The target is a putative pyridoxine/pyridoxamine 5'-phosphate oxidase from Actinomycetota.

Target sequence: MRPVTPRNLRRLLDTPVFGIVATIQPDGTPQQSVVWIGRDGDDVLFYLAAGSRKEKNLRRDPRVSVLVNPVDAPYTYAVIQGTATFEPDRALALRDELTAKYVGISHAEHIARTPEAAYAGEVTAVRVTPNRILGRL

Starting minibinder sequence: MIRITLDDDGYTVDVTAERDPDNPRLITYTGVVRYKGDEFTATLEMPAPPKDDPEQQRLVEALAVAFALLALELFRDRRRRRS

Here is the predicted structure of the unmutated complex.
Amino acid sequence: MRPVTPRNLRRLLDTPVFGIVATIQPDGTPQQSVVWIGRDGDDVLFYLAAGSRKEKNLRRDPRVSVLVNPVDAPYTYAVIQGTATFEPDRALALRDELTAKYVGISHAEHIARTPEAAYAGEVTAVRVTPNRILGRL
Amino acid sequence: MIRITLDDDGYTVDVTAERDPDNPRLITYTGVVRYKGDEFTATLEMPAPPKDDPEQQRLVEALAVAFALLALELFRDRRRRRS
């Protein structure tokens, strides 16, 4: 196993790996959840349901951690720690990009095939600006 | 049911992933991180895959590892800040 470098991290983030996101609850403990992962330069992107616990946590305390690992080598991993900002105007475009990345079809076709995957309400997008990278790849 | 144990530099993480007995459409991961008498518990819920889908079972296992590793790193990081 090797240290995380910008190159090996970008390579991993550009594959359809799942991310585990940790946000900070009001009592200071982490809440973890699974997201699809996008990348913009060194920044990590994901989208979430408007009104969700993740959104409320991040608006109160923007500190966020994201772990990604390859399915075929799951004990190698990276943790991206950083600060979240919201980009609601990007949310639908990001959802379309990530649906293509993870499912291989358009968002409309994905929902036609799997209606239970649809979010009940609106989505918003989160940009994570990294300030610390942990792990080993 | 999935059980994973990690040992790293005196830290242990035990993770189980099993269908929720009250809602079998969910898988609940429960993780306990231990170090020198300290303990930290975390959970994660996600939709359960179809029972006879080996690709989805491999995904559930990989996510259990991911969950365990993040729980470990968060606990380790919190201890460093307090030291």

All structures and binding effects here are computed predictions, not experimental findings.

## Candidate 1: R80E

Consider R80E, which is predicted to leave binding about where it is. On the binder's helix, R80 sits near the target's R132, another positive charge. Glutamate should remove that repulsion, but it only grazes R132, which may be why nothing is gained. We keep the starting design as our parent sequence.

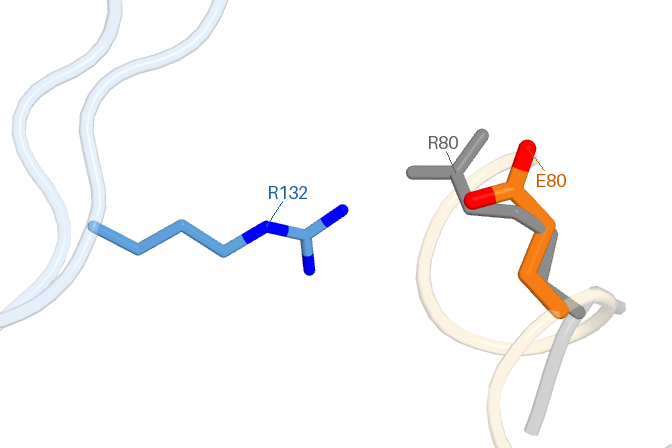
R80E beside target R132, with the old side chain in gray, the new one in orange and the target in blue. Here and below, any dashes link polar atoms that lie close in one sampled model; a bond that most other predictions lack is treated as absent in the text.

## Candidate 2: T43R/E73Q

Next is T43R/E73Q, and predicted binding goes up. Strand position 43 brushes the target's Q32 with either side chain. On the helix, E73 hydrogen-bonds to target Y77 and rests against Y77 and V79, whereas Q73 lies against target L134.

Nearby, binder L74 gains target A22, binder L70 loses target V79, and binder R81 exchanges one positive target neighbor, R132, for another, R63. This comparison cannot divide the credit, and both mutations enter the parent sequence.

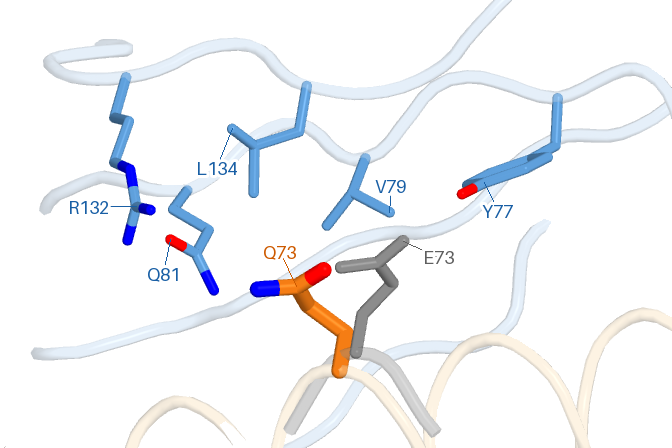
E73Q with target Y77, V79, Q81, R132 and L134.

## Candidate 3: A66G

Relative to the parent sequence, A66G is expected to bind better. This helix alanine presses on the target's I20, while glycine only skims I20, L67 and N69, and binder L63 now settles against I20. Glycine usually costs a helix some stability, but losing the methyl group may let this one fit the target more closely. We carry it forward.

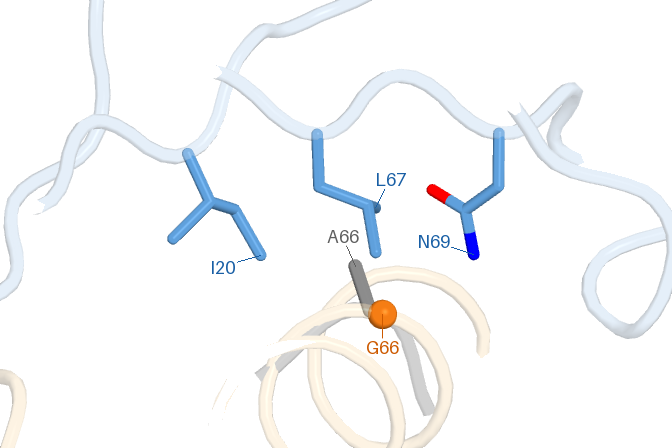
A66G with target I20, L67 and N69.

## Candidate 4: F40W

F40W makes no real difference to modelled binding. Either ring at this strand position rests on the target's P30, so the larger one finds no new partner, and binder L74 loses its contact with target A22. We stay with phenylalanine.

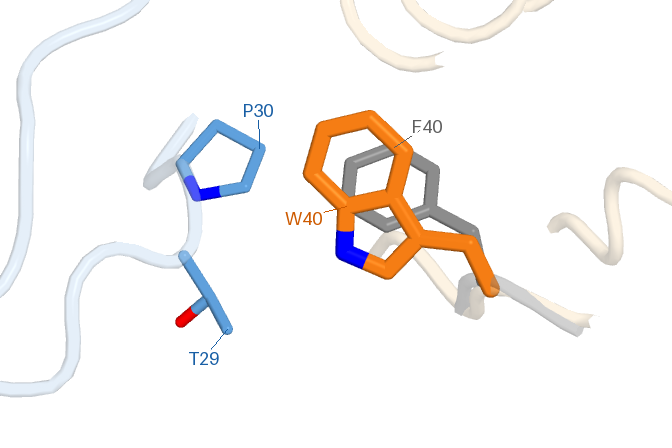
F40W with target T29 and P30.

## Candidate 5: R58F

Now consider R58F, which is predicted to worsen binding sharply. R58, on the helix, has only a glancing contact with the target's V71, yet with phenylalanine the binder cannot be placed reliably on the target. So faint a contact does not explain the loss. The arginine stays.

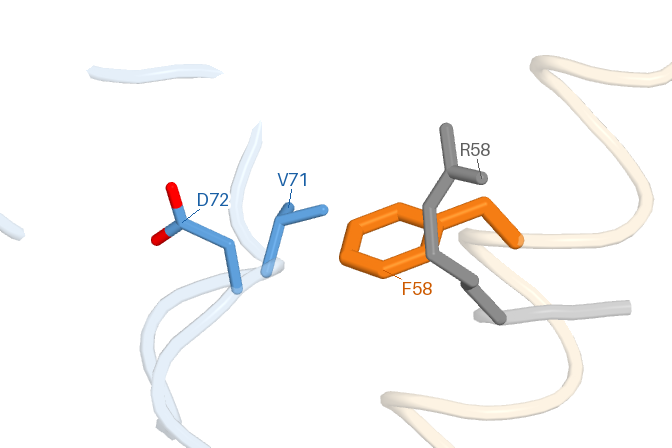
R58F with target V71 and D72.

## Candidate 6: T5S/T30V

For T5S/T30V, computed binding moves neither way. Both positions lie on binder strands, and neither holds a lasting contact with the target before or after. The parent sequence is unchanged.

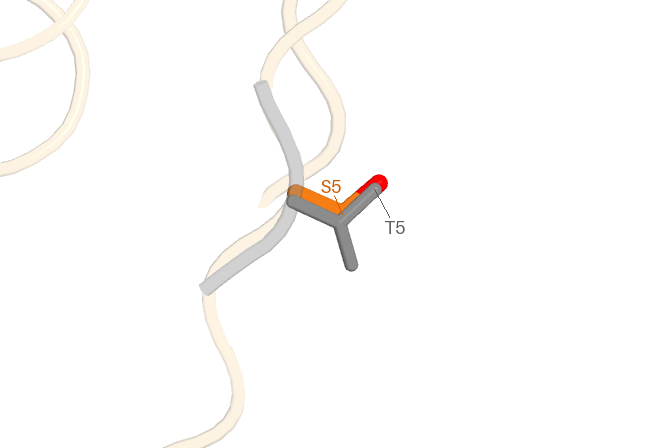
T5S, with no target residue near enough to draw.

## Candidate 7: G66I/L70E

Compared with the parent sequence, G66I/L70E is expected to bind far worse, and the binder docks differently. Where G66 skims target I20, L67 and N69, isoleucine presses against I20, Q32, S33 and V34. Binder position 70 leaves target I20, Q32 and L67, and its glutamate meets S33 and forms a salt bridge with K54.

Plausibly, the original fit cannot take added bulk and a charge against a largely nonpolar surface, though either mutation could be responsible. We keep neither.

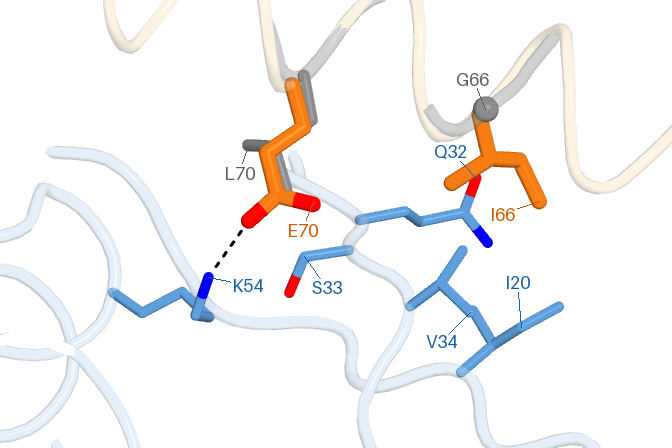
G66I/L70E with target I20, Q32, S33, V34 and K54, the old binder overlaid on the new pose.

## Candidate 8: L69V

L69V leaves predicted binding much the same. The helix leucine lies against target Y77, and valine keeps that contact while also meeting target L67. A smaller nonpolar side chain seems sufficient here but offers no advantage, so leucine remains.

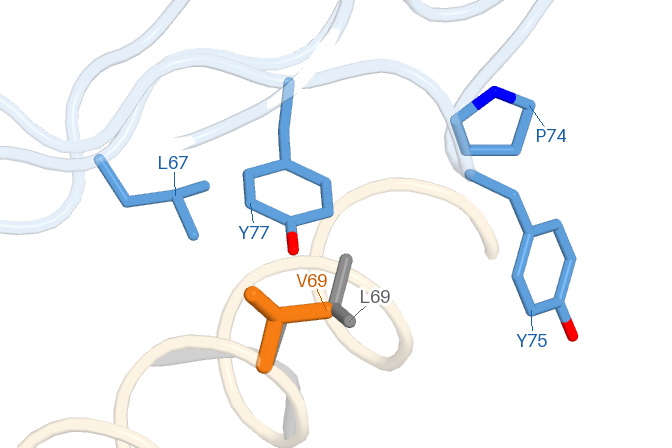
L69V with target L67, P74, Y75 and Y77.

## Candidate 9: L70N/Q73E

Take L70N/Q73E, which weakens binding in the prediction. Asparagine at 70 keeps target L67 and hydrogen-bonds to target Q32, but gives up leucine's contact with I20. Glutamate at 73 leaves target L134 and recovers its hydrogen bond to Y77.

Elsewhere, binder L63 and L69 gain target F18 and Y75 respectively, while binder D77 loses a hydrogen bond to target Q81. The new polar contacts may not repay the lost nonpolar packing, but we cannot separate the mutations. Both are dropped.

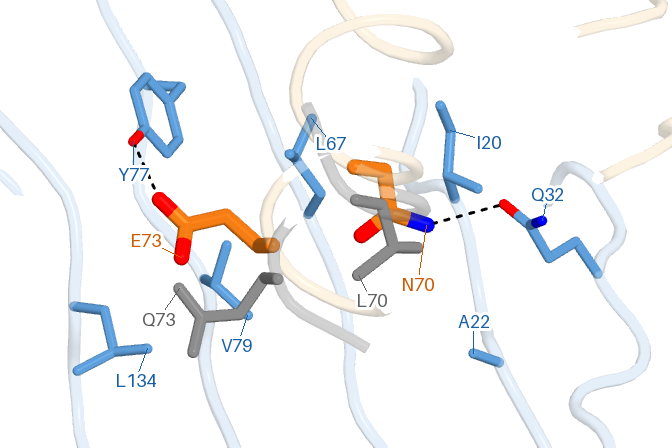
L70N/Q73E with target I20, A22, Q32, L67, Y77, V79 and L134.

## Candidate 10: V65F/G66V

With V65F/G66V, predicted binding falls steeply. In the parent sequence, V65 nestles against the target's loop residues P74 and Y75, and G66 just reaches target I20, L67 and N69. Enlarging both leaves no dependable bound arrangement. Crowding along the helix is a reasonable guess, and we set the pair aside.

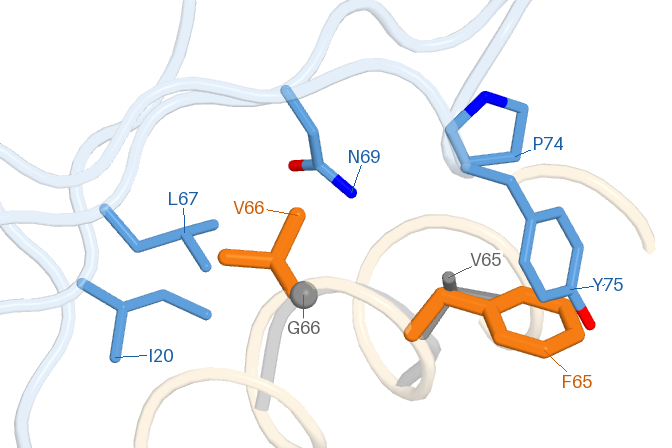
V65F/G66V laid onto the earlier pose, with target I20, L67, N69, P74 and Y75.

## Candidate 11: F40M/D77N

Against the parent sequence, F40M/D77N is predicted to bind about equally well. Methionine preserves the contact with target P30. On the helix, D77 has a hydrogen bond to target Q81 and a salt bridge with R132, while asparagine hardly reaches either. Those polar links may contribute little, unless methionine offsets their loss. Neither mutation is adopted.

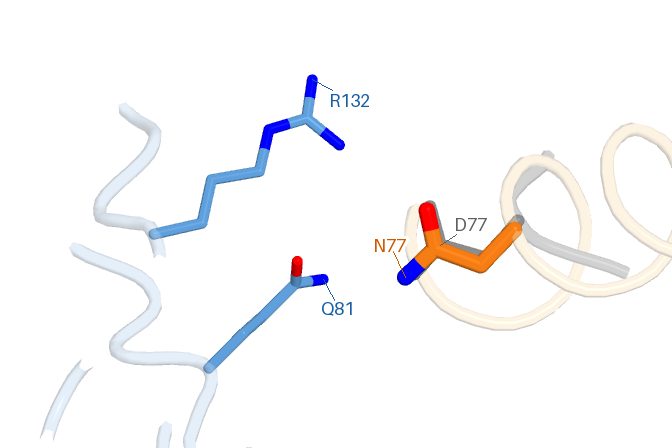
D77N with target Q81 and R132.

## Candidate 12: A42H/L44Y

A42H/L44Y makes modelled binding weaker. On the binder's strand, A42 only grazes target Q32, whereas histidine leans on it and forms a hydrogen bond. Tyrosine at 44 covers target Q32, S33 and V34, as leucine does. Binder F40 even gains target T29, and binder L70 regains target V79.

These contacts do not explain the decline, although burying larger, more polar groups could carry a cost. We retain the parent sequence.

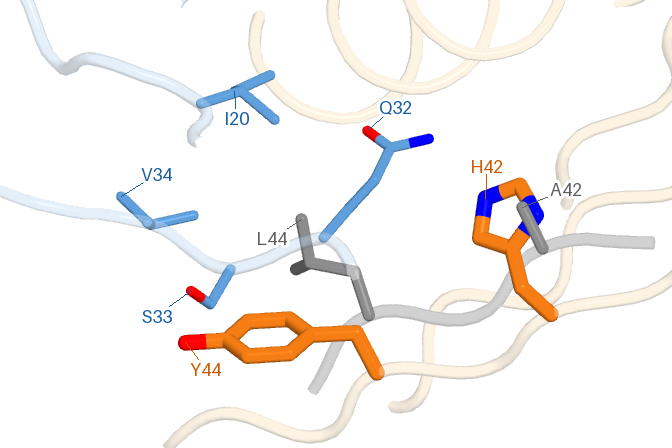
A42H/L44Y with target I20, Q32, S33 and V34.

## Candidate 13: R43T

Consider the reversion R43T, which is expected to worsen binding. Either residue only brushes target Q32, but with threonine, binder L74 loses target A22. That contact first appears with T43R/E73Q, so this isolated change suggests that arginine contributes, perhaps indirectly through how the binder sits. R43 stays.

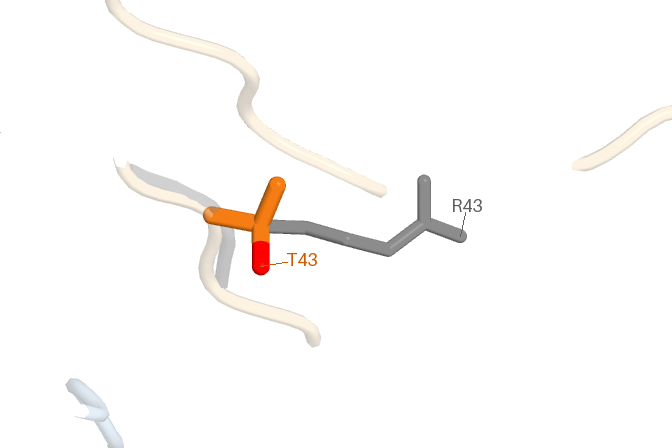
R43T, with no target residue close enough to show.

## Candidate 14: L44Q

For L44Q, the computed direction of binding is sharply downward. Leucine lies across the target strand at Q32, S33 and V34, and with glutamine no trustworthy pose emerges. The side chains are similar in size, which suggests that this spot needs leucine's nonpolar character. We keep L44.

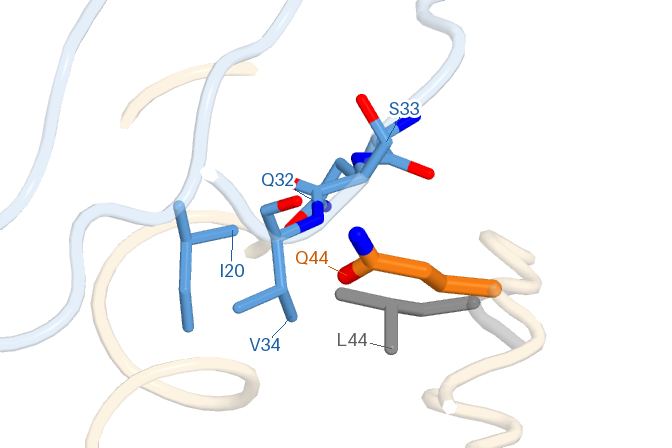
L44Q laid onto the earlier pose, with target I20, Q32, S33 and V34.

## Candidate 15: D8E/A71S

Relative to the parent sequence, D8E/A71S is predicted to bind more strongly. On the helix, A71 scarcely meets target Q32, but serine's hydroxyl hydrogen-bonds to it, and binder L74 now rests against Q32 as well. Strand position 8 goes from no regular contact to a light touch on target R136.

The serine is the more obvious explanation, adding a hydrogen bond with little bulk, but it is not tested alone. Both mutations join the parent sequence.

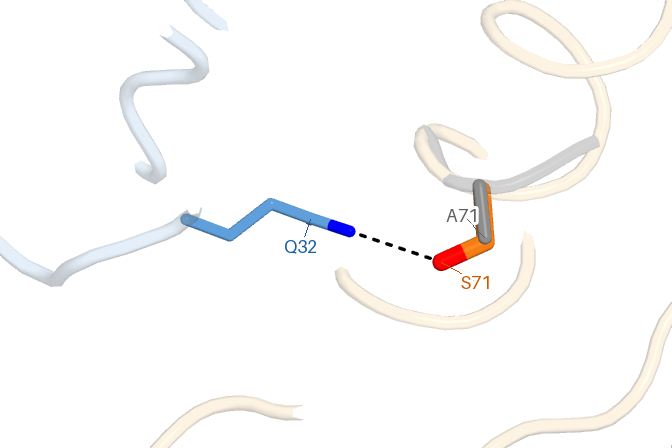
A71S with target Q32.

## Candidate 16: P54A

P54A makes predicted binding weaker. Neither residue at this helix position keeps in contact with the target, yet binder L74 loses target Q32. Proline's rigid backbone may help position the helix, but direct contacts offer no explanation. The proline stays.

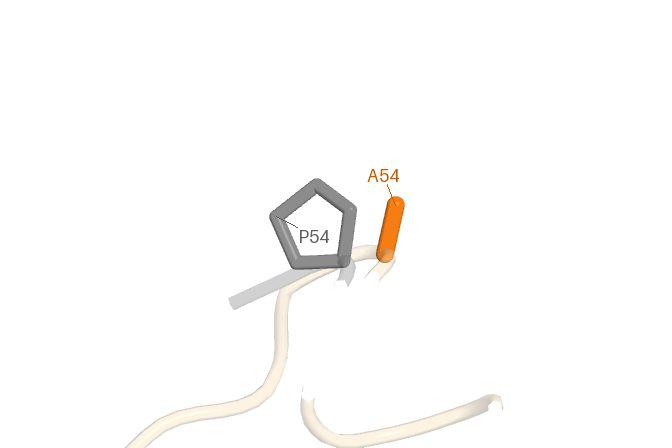
P54A, with no target residue within drawing range.

## Candidate 17: L69Y/L70P

Now take L69Y/L70P, which is expected to damage binding severely. Binder L69 normally meets target Y77, and L70 meets target I20, Q32 and L67, but the variant has no credible placement. Proline probably disrupts the helix while removing a central leucine, and the tyrosine's share is unknown. We discard both.

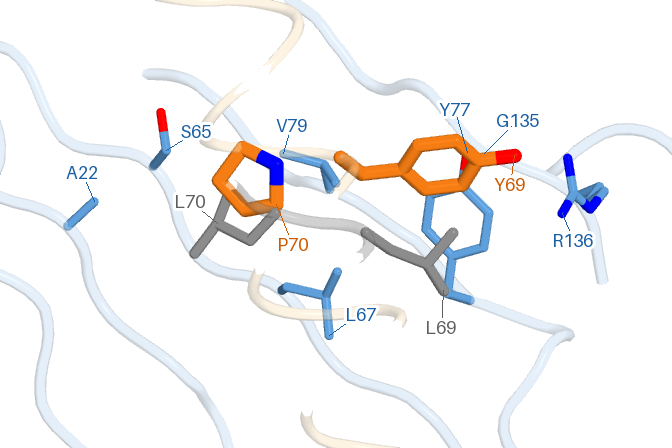
L69Y/L70P laid onto the earlier pose, with target residues including A22, L67, Y77 and V79.

## Candidate 18: D22A

With D22A, modelled binding holds level. This binder loop position has no persistent target contact with or without its charge. The parent sequence stands.

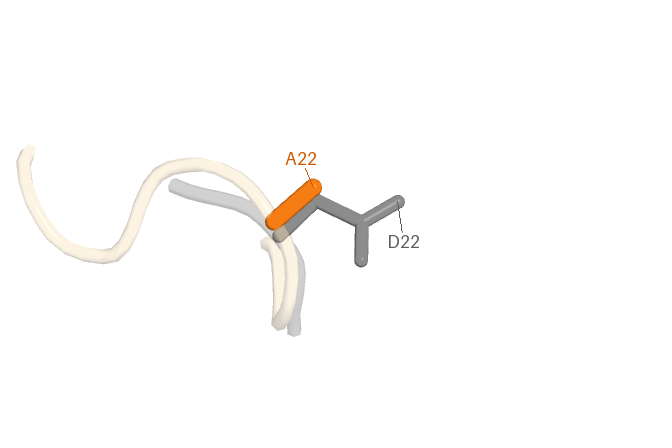
Binder mutation D22A, with no target residue near enough to appear.

## Candidate 19: V60I/A62S

Set beside the parent sequence, V60I/A62S is predicted to bind about the same. Helix position 60 has no stable target contact either way. At 62, both residues touch target V71 and P74 and hydrogen-bond to target N69 through the backbone, so the added hydroxyl appears to bring nothing new. Neither mutation is kept.

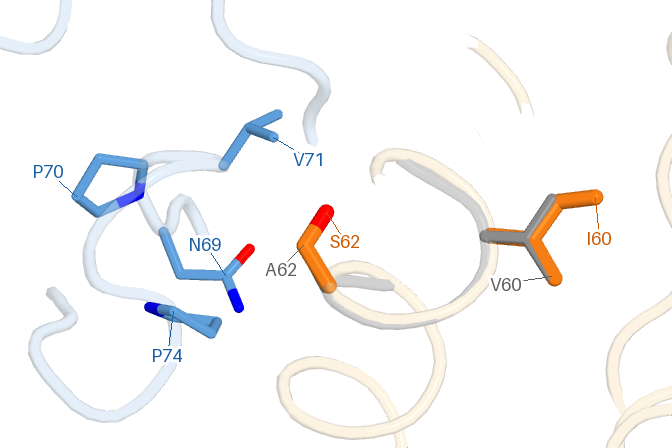
V60I/A62S with target N69, P70, V71 and P74.

## What the predictions favor

The best design overall is candidate 15, carrying D8E/T43R/A66G/A71S/E73Q. It is predicted to bind far better than the start, with a confidently modelled interface.

Final sequence: MIRITLDEDGYTVDVTAERDPDNPRLITYTGVVRYKGDEFTARLEMPAPPKDDPEQQRLVEALAVGFALLSLQLFRDRRRRRS

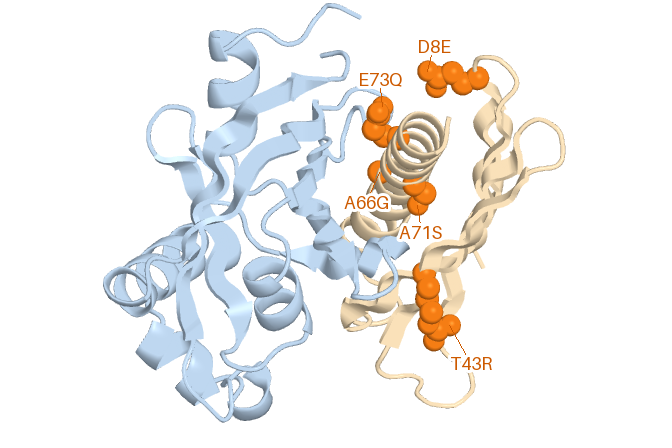
The final complex, with the target in pale blue, the binder in pale orange and side chains that differ from the start as orange spheres.

For this target, the predictions favor a largely nonpolar face built from a helix and a strand. Binder L44, L63 and L70 gather around target I20, while binder F40 and L74 cover target P30. Binder A62, V65 and L69 follow the target loop from V71 to Y77. There is some latitude: position 40 tolerates other large nonpolar residues, 62 accepts serine, and 69 accepts valine.

Single mutations support glycine at 66, arginine at 43 and 58, and proline at 54, although none has much direct contact with the target. The polar S71, bonded to target Q32, and Q73, against target L134, are favored only as members of pairs. Reversing the charge at 80, near target R132, brings no predicted gain.

The changes to avoid are a polar replacement for L44 and, on the evidence of paired mutations, bulk at 66 or a polar residue or proline at 70. New hydrogen bonds and salt bridges do not by themselves raise predicted affinity. What the predictions favor is a close nonpolar fit, with polar contacts added where they leave that fit intact.